Side-chain changes in a minibinder against an acyl-CoA thioesterase

The target is an acyl-CoA thioesterase from Oceanospirillales, possibly one domain of it.

Target sequence: MNATQHSEYSLTLTQAIQWGEMDSFNHVNNTVYFKYFENARIAYFDKTGINQLMQLKKVGPILGSTECKFLAPLTYPDTIDICTRITAIKSKRFTMQYMVYSQQLEKAVAIGSGEIIYFDYLNSQTAEIPQEILENINHIESKRLAL

Starting binder, 92 residues: GKKKKLNKKEAKKFLKFLEKIEKDFDSMPVEGQIAFLKFLDATTKFYYKLFKEFADDEDEDSEEAEIALEMFMEITSMKHELKAKLAKRLNQ

Folding the sequences together gives this model.
């Protein structure tokens, strides 16, 4: 386990890969990595109150773009660490960065990013990131920088 | 006008001013600690408004927006840390 790589990220979600994620070549299908990113993103959002505010006001995140660089294949069984952080904060959007680390292989197997756009679903337009959400993001990210 | 200008030197001076007060926080009476936390909260609201104002719709990089965001982040961190200190004091 590379503690230096993990320390570059603000949240780590650990999970086992699933047999059903394998494709006919006996590797995790490349589309599944975006699901891993989503899992970590949702876990991050839970800590910020984004999901609760979305349910209450219908204002919250929408994925504008995402990308993944595949470094090594994953094979069942394995346990992965899905690491994420927020960077490049703007008034209506921010970037999330991801790393998927294989505990079996002891290395990063994917890196990626996504642009998250704050959106008003009732009026179908972009929205400002609420102050409370920015404060919560800052709290999570400042813990990383203090290390 | 000129009141919307935000420069890095002045922002750093203001942050250092806040840091001087922060050093005395533990020795303040409780009402003083509450007052300072209210001031920090108002100040974070001020920099959040400036950040939105300078960031505009395209969110093109503005030096003023970057300074406002940095000030917002620094003062929010100070507020959070000092709120925890007050909460601990009130539970003793």
């Amino acid at each position: 386990m590379n503690a230096t790589q993990h320390s570059e990220y603000s949240l780590t979600l650990t999970q086992a890969i699933q047999w059903g994620e394998m494709d006919s070549f006996n590797h995790v299908n490349n589309t599944v990595y975006f699901k891993y990113f989503e899992n970590a993103r949702i876990a991050y959002f839970d800590k910020t109150g984004i999901n609760q505010l979305m349910q209450l006001k219908k204002v919250g995140p929408i994925l504008g773009s995402t990308e993944c660089k595949f470094l090594a294949p994953l094979t069942y069984p394995d346990t992965i660490d899905i690491c994420t952080r927020i960077t490049a904060i703007k008034s209506k959007r921010f970037t999330m960065q991801y790393m998927v680390y294989s505990q079996q292989l002891e290395k990063a197997v994917a890196i990626g990013s996504g642009e998250i756009i704050y959106f008003d679903y009732l009026n179908s337009q972009t929205a400002e990131i609420p102050q409370e959400i920015l404060e919560n993001i800052n709290h999570i990210e400042s813990k990383r920088l203090a290390l | 006008g000129k009141k919307k200008k935000l420069n890095k030197k002045e922002a750093k001076k203001f942050l250092k001013f806040l840091e001087k007060i922060e050093k005395d926080f533990d020795s303040m009476p409780v009402e003083g600690q509450i007052a300072f936390l209210k001031f920090l909260d108002a100040t974070t609201k001020f920099y959040y408004k400036l950040f939105k104002e300078f960031a505009d719709d395209e969110d093109e990089d503005s030096e003023e927006a970057e300074i406002a965001l940095e000030m917002f982040m620094e003062i929010t961190s100070m507020k959070h840390e000092l709120k925890a200190k007050l909460a601990k004091r009130l539970n003793q």

Every structure here, and every gain, loss or tie, is a computed estimate rather than a measurement.

Q: The first trial changes binder Met73 to Leu. This third-helix methionine rests against target Asn138 and hydrogen-bonds to it through the backbone. Against the starting design, is the prediction better, worse or a tie?

A: Worse, by a wide margin. The variant cannot be placed reliably on the target, so there are no contacts to explain why so conservative a change costs so much.

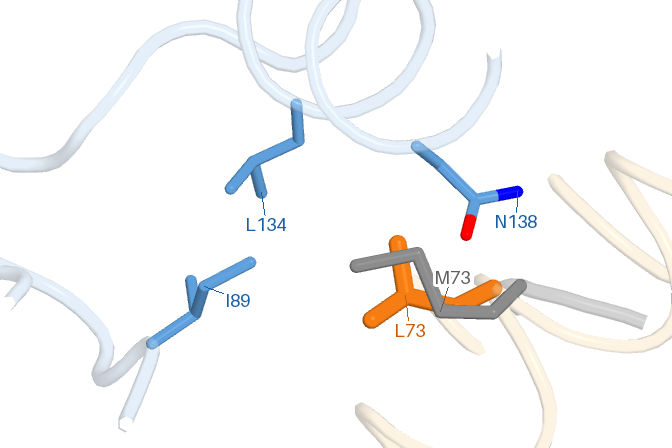
Binder Met73 to Leu near target Ile89, Leu134 and Asn138, with the old side chain gray, the new one orange and target residues blue. In every panel, a dashed line is a polar contact in that particular model; the description keeps to bonds found in a majority of the models.

Q: The starting design remains the current lead. Its Phe51, in the second helix, lies against target Lys90, Ser91 and Leu134. Is the Phe51 to Ala variant predicted to be the better binder?

A: No, predicted worse. Alanine keeps no lasting contact, and binder His80 stops packing against target His139. Binder Asp61 gains hydrogen bonds to target Ser91, but these apparently cannot replace the nonpolar surface the ring covered.

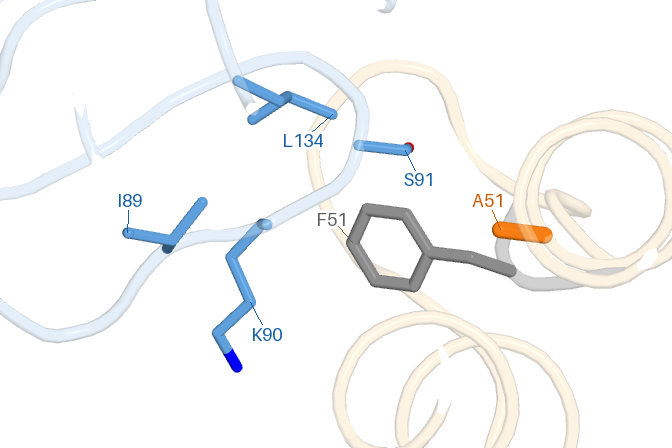
Binder Phe51 to Ala, with target Ile89, Lys90, Ser91 and Leu134.

Q: Binder Asp57, in a loop, forms a salt bridge with target Lys92. Is Asp57 to Asn predicted to raise, lower or preserve binding?

A: It lowers predicted binding. Asparagine has a similar shape but no charge, and it holds no consistent contact. The lost attraction to the lysine is the likely cost.

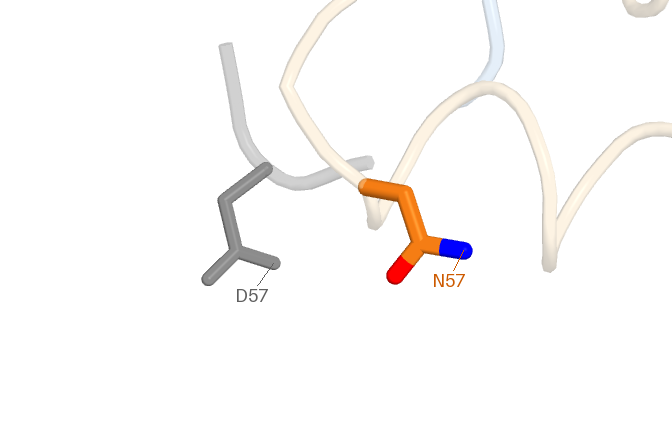
Binder Asp57 to Asn, with the old binder laid onto the new pose and no target residue near enough to draw.

Q: Suppose the same bridging aspartate is changed another way, Asp57 to Thr. If built, would this variant be expected to beat the current lead?

A: Probably not; it would fall short. Threonine also finds no regular partner. Two neutral, polar replacements have now lost ground, which suggests that the charge matters here.

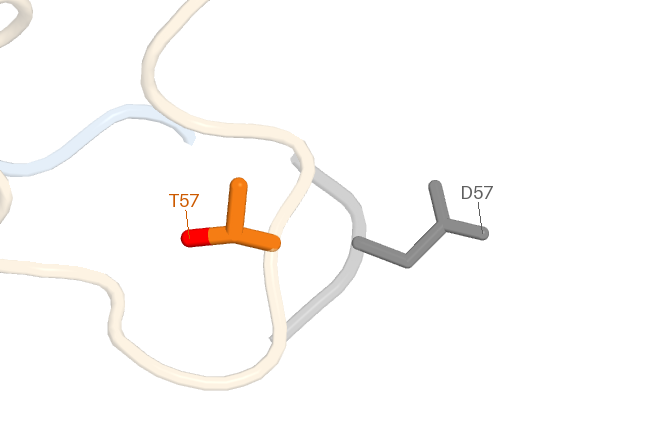
Binder Asp57 to Thr, with the old binder overlaid on the new pose and no target residue within drawing range.

Q: Binder Asp59, in the same loop, has no lasting contact with the target. Would you call Asp59 to Pro a predicted gain or loss?

A: Seemingly a large loss, with no dependable binding pose. Proline restricts the backbone and removes its amide hydrogen, so it may distort the loop, though the contacts cannot confirm this.

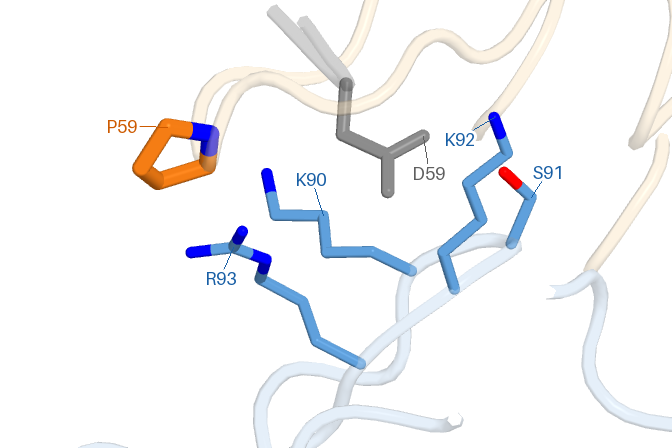
Binder Asp59 to Pro, laid onto the earlier design's pose beside target Lys90, Ser91, Lys92 and Arg93.

Q: Binder Ala55, late in the second helix, only grazes target Ser91. How would you tag the prediction for Ala55 to Ser: better, worse or tie?

A: Better, and this variant becomes the current lead. Serine still just brushes Ser91, but binder Glu60 gains a salt bridge with target Arg93. The hydroxyl may suit these polar surroundings or shift the nearby loop; its own contacts do not explain the gain.

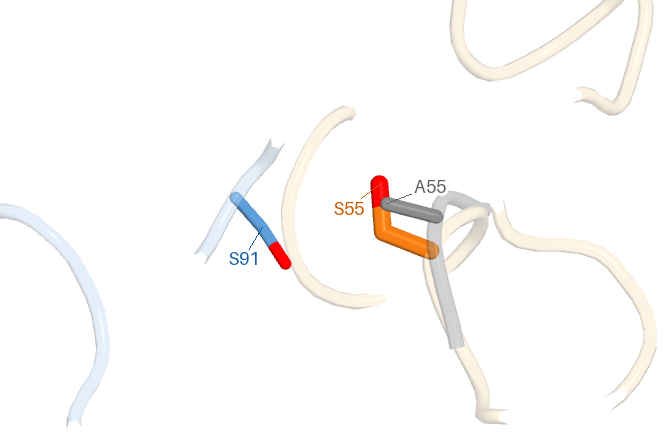
Binder Ala55 to Ser beside target Ser91.

Q: In the new lead, binder Phe51 still covers target Lys90, Ser91 and Leu134. Is the Phe51 to Lys variant predicted to bind better?

A: No, predicted worse. Lysine keeps the Ser91 contact and forms a salt bridge with target Glu128, but lets go of Lys90 and Leu134. Binder Ser55 gains hydrogen bonds to target Ser91 and Glu128, and the backbone of binder Asp56 gains one to target Lys92. Meanwhile, binder Glu60 and Asp61 lose their bridges to target Arg93 and Lys90. As with alanine, new polar contacts seem poor compensation for the ring.

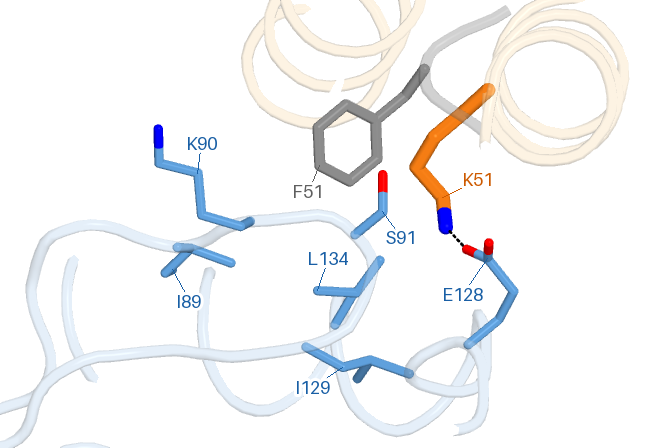
Binder Phe51 to Lys, with target Lys90, Ser91, Glu128 and Leu134 among the residues shown.

Q: In the binder's loop, Glu60 pairs with target Arg93. Is Glu60 to Trp expected to raise, lower or preserve binding?

A: It lowers predicted binding. Tryptophan leans against Arg93, but the salt bridge is gone. A bulky, uncharged ring is probably a poor match for this positively charged stretch of the target.

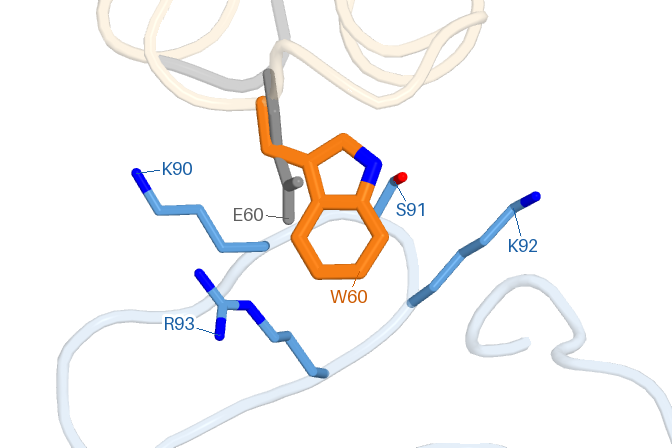
Binder Glu60 to Trp near target Lys90, Ser91, Lys92 and Arg93.

Q: The next trial changes binder Phe51 to Arg, again replacing the ring that meets target Lys90, Ser91 and Leu134. Would this variant be expected to beat the current lead?

A: Probably not; it would fall far short. No trustworthy pose emerges. With alanine, lysine and arginine all losing, this site appears to favor a large hydrophobic side chain.

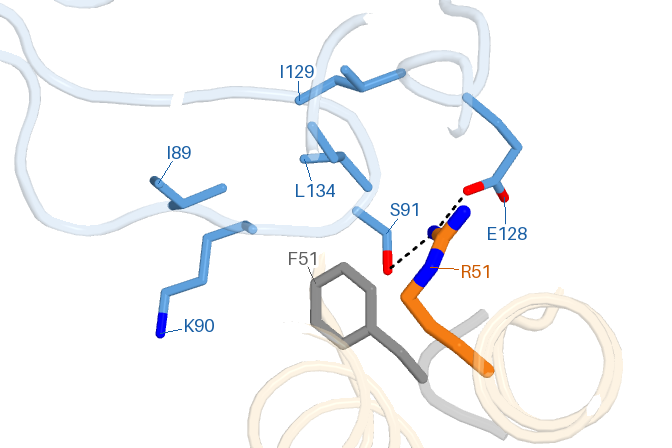
Binder Phe51 to Arg, with target Lys90, Ser91, Glu128 and Leu134 among its neighbors.

Q: Binder Glu60 to Asp shortens the side chain that pairs with target Arg93. In your view, is that a predicted gain or loss?

A: Seemingly neither; a wash, so Glu60 stays. Aspartate drops the bridge and only skims target Lys90. The bridge itself therefore looks dispensable, and tryptophan's trouble more likely came from its bulk or its lack of negative charge.

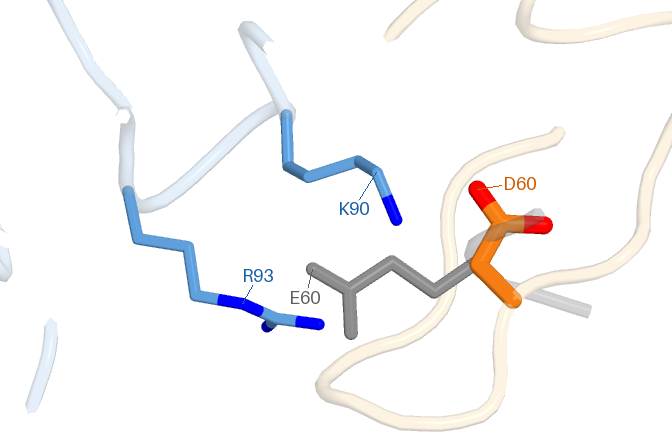
Binder Glu60 to Asp, with target Lys90 and Arg93.

Q: Binder Lys52, in the second helix, rests against target Glu128. Is the prediction for Lys52 to Val better, worse or a tie?

A: Better, and Val52 joins Ser55 in the current lead. Valine keeps the contact with Glu128, although binder Tyr48 loses its hydrogen bond to the backbone of target Gln131. Despite the opposite charges, the lysine made no salt bridge, so a compact side chain may supply the same packing with less flexibility to give up.

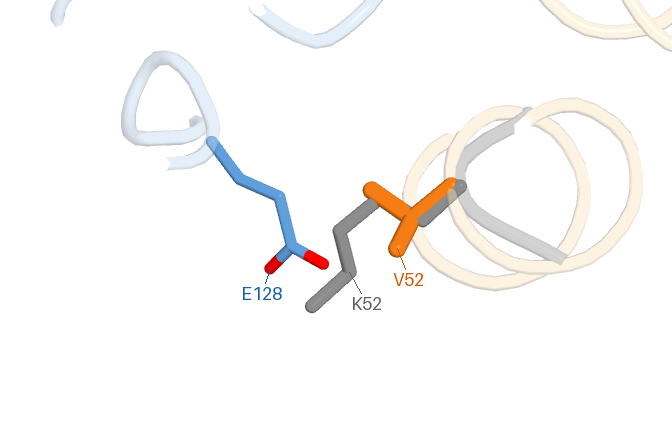
Binder Lys52 to Val next to target Glu128.

Q: Binder Thr76, in the third helix, sits against target Glu135. Is the Thr76 to Arg variant predicted to be the better binder?

A: No, predicted much worse, and its position on the target becomes uncertain. Arginine could in principle pair with the glutamate, but it may be too large for the space between the binder and target helices.

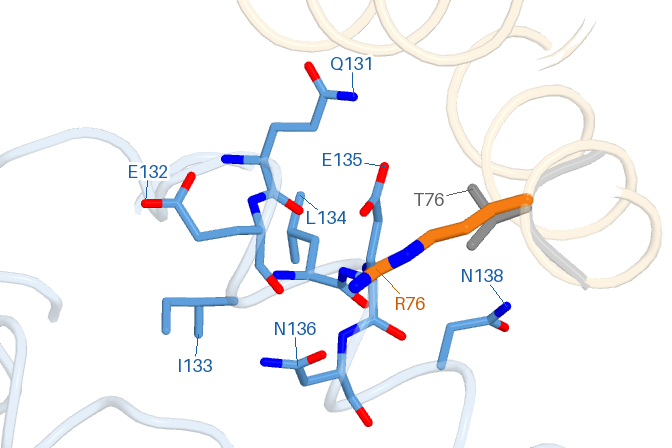
Binder Thr76 to Arg, laid onto the earlier design's pose near target Gln131, Leu134, Glu135 and Asn138.

Q: Binder Met73 to Leu is now tried in the lead carrying Val52 and Ser55, where methionine still contacts target Asn138. Does it raise, lower or preserve predicted binding?

A: It preserves it, and methionine stays. Leucine keeps both the packing and the backbone hydrogen bond with Asn138. The first trial's large loss thus seems to depend on the rest of the design, and does not show that leucine cannot fit.

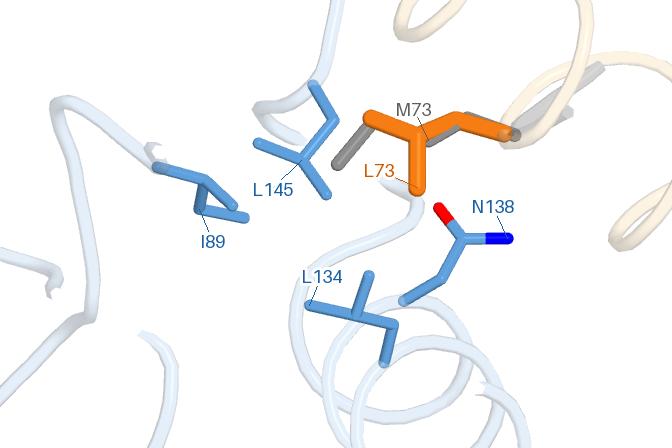
Binder Met73 to Leu, with target Ile89, Leu134, Asn138 and Leu145.

Q: Binder Thr76 to Ser removes a methyl group from the residue resting on target Glu135. If built, would this variant be expected to beat the current lead?

A: Most likely, yes, and it becomes the new lead. Serine keeps the packing and adds a hydrogen bond to Glu135. Binder Met73 now also reaches target Ile89, while the bridge from binder Glu60 to target Arg93 disappears. A smaller side chain may let the helices settle together and the hydroxyl face the glutamate, consistent with arginine's loss.

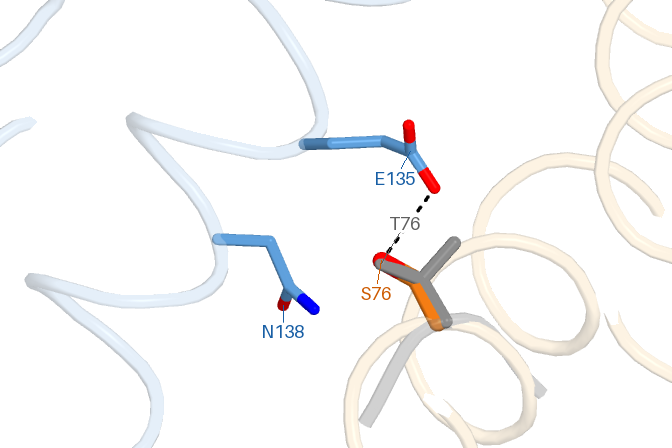
Binder Thr76 to Ser, with target Glu135 and Asn138.

Q: With Ser76 in place, binder Met73 touches target Ile89 as well as Asn138. Would you call Met73 to Leu a predicted gain or loss here?

A: Seemingly neither, so methionine is kept. Leucine retains its packing and backbone hydrogen bond with Asn138 but misses Ile89, suggesting that this extra contact adds little.

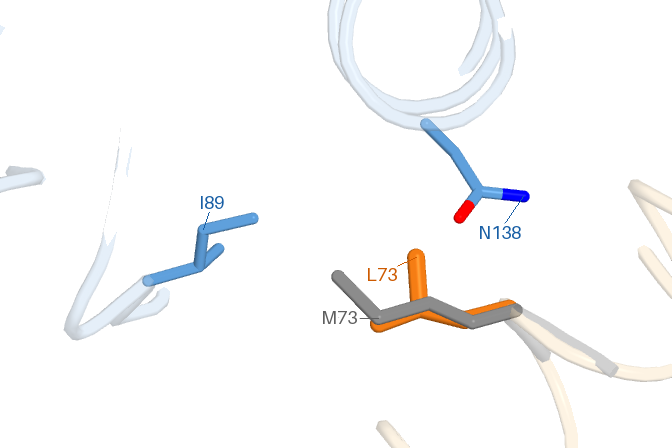
Binder Met73 to Leu in the Ser76 design, with target Ile89 and Asn138.

Q: Binder Leu69, in the third helix, nestles against target Ile89. Would you tag Leu69 to Lys as better, worse or a tie in the prediction?

A: A tie, and leucine stays. Lysine trades the packing for a hydrogen bond to the backbone of Ile89. The two interactions appear to be worth about the same.

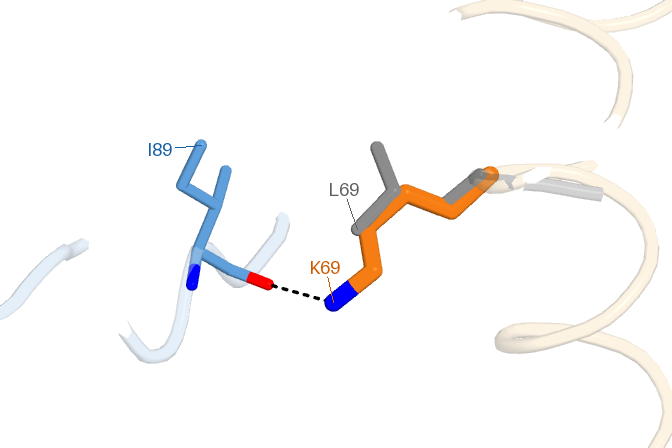
Binder Leu69 to Lys beside target Ile89.

Q: Binder Lys45, in the second helix, makes only glancing contact with target Gln131. Is the Lys45 to Met variant predicted to bind better?

A: No, predicted comparable, so lysine is kept. Methionine stays just as marginal, which probably explains the tie. Binder Glu60 regains its bridge to target Arg93, with no clear benefit.

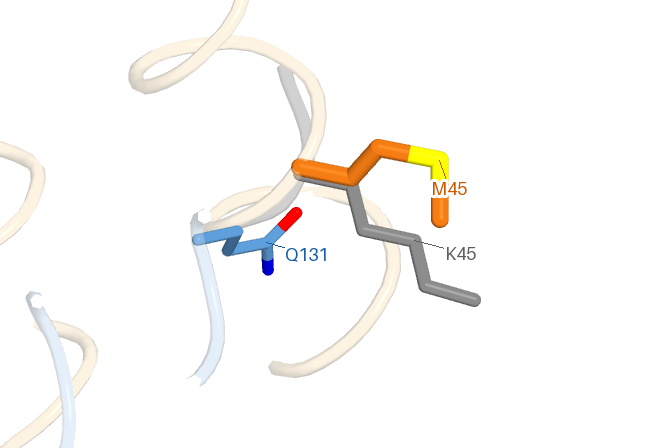
Binder Lys45 to Met near target Gln131.

The best design overall carries Lys52 to Val, Ala55 to Ser and Thr76 to Ser. It is predicted to bind far better than the start, and its interface is modelled with confidence.

Final binder: GKKKKLNKKEAKKFLKFLEKIEKDFDSMPVEGQIAFLKFLDATTKFYYKLFVEFSDDEDEDSEEAEIALEMFMEISSMKHELKAKLAKRLNQ

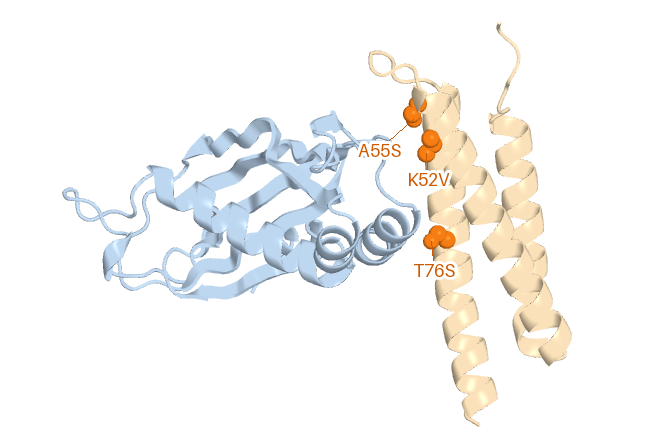
The final complex, with the target pale blue, the binder pale orange and the side chains that differ from the start as orange spheres.

The predictions favor a hydrophobic center around target Leu134, covered by binder Tyr48, Phe51 and Phe72. Tyr48 also meets target Pro130 and Gln131 and hydrogen-bonds to the backbone of Ile129, while Phe72 meets Gln131 and Glu135. Of these three binder residues only Phe51 was varied, and its ring outperformed both small and positively charged replacements.

Along the target's helix, the predictions favor a small hydroxyl side chain at binder position 76, facing Glu135. Binder Lys79 forms a salt bridge with that glutamate, and binder Ser77 and the Met73 backbone hydrogen-bond to target Asn138. Methionine is the safer choice at 73, since leucine tied only in the improved designs. Elsewhere on the binder, compact valine is preferred at 52 and serine at 55, while 69 accepts leucine or lysine and 45 accepts lysine or methionine.

Facing target Lys90, Lys92 and Arg93, the predictions favor an acidic binder loop. Binder Asp61 pairs with Lys90 in the final model, position 60 takes either acid, and Asp57 beat both neutral replacements, although its bridge is not among the final contacts. Binder Asp56 lies close to the like charge of target Glu128, a possible weakness that was not tested. The predictions argue against removing the ring at binder position 51, neutralizing 57, and placing proline at 59, tryptophan at 60 or arginine at 76.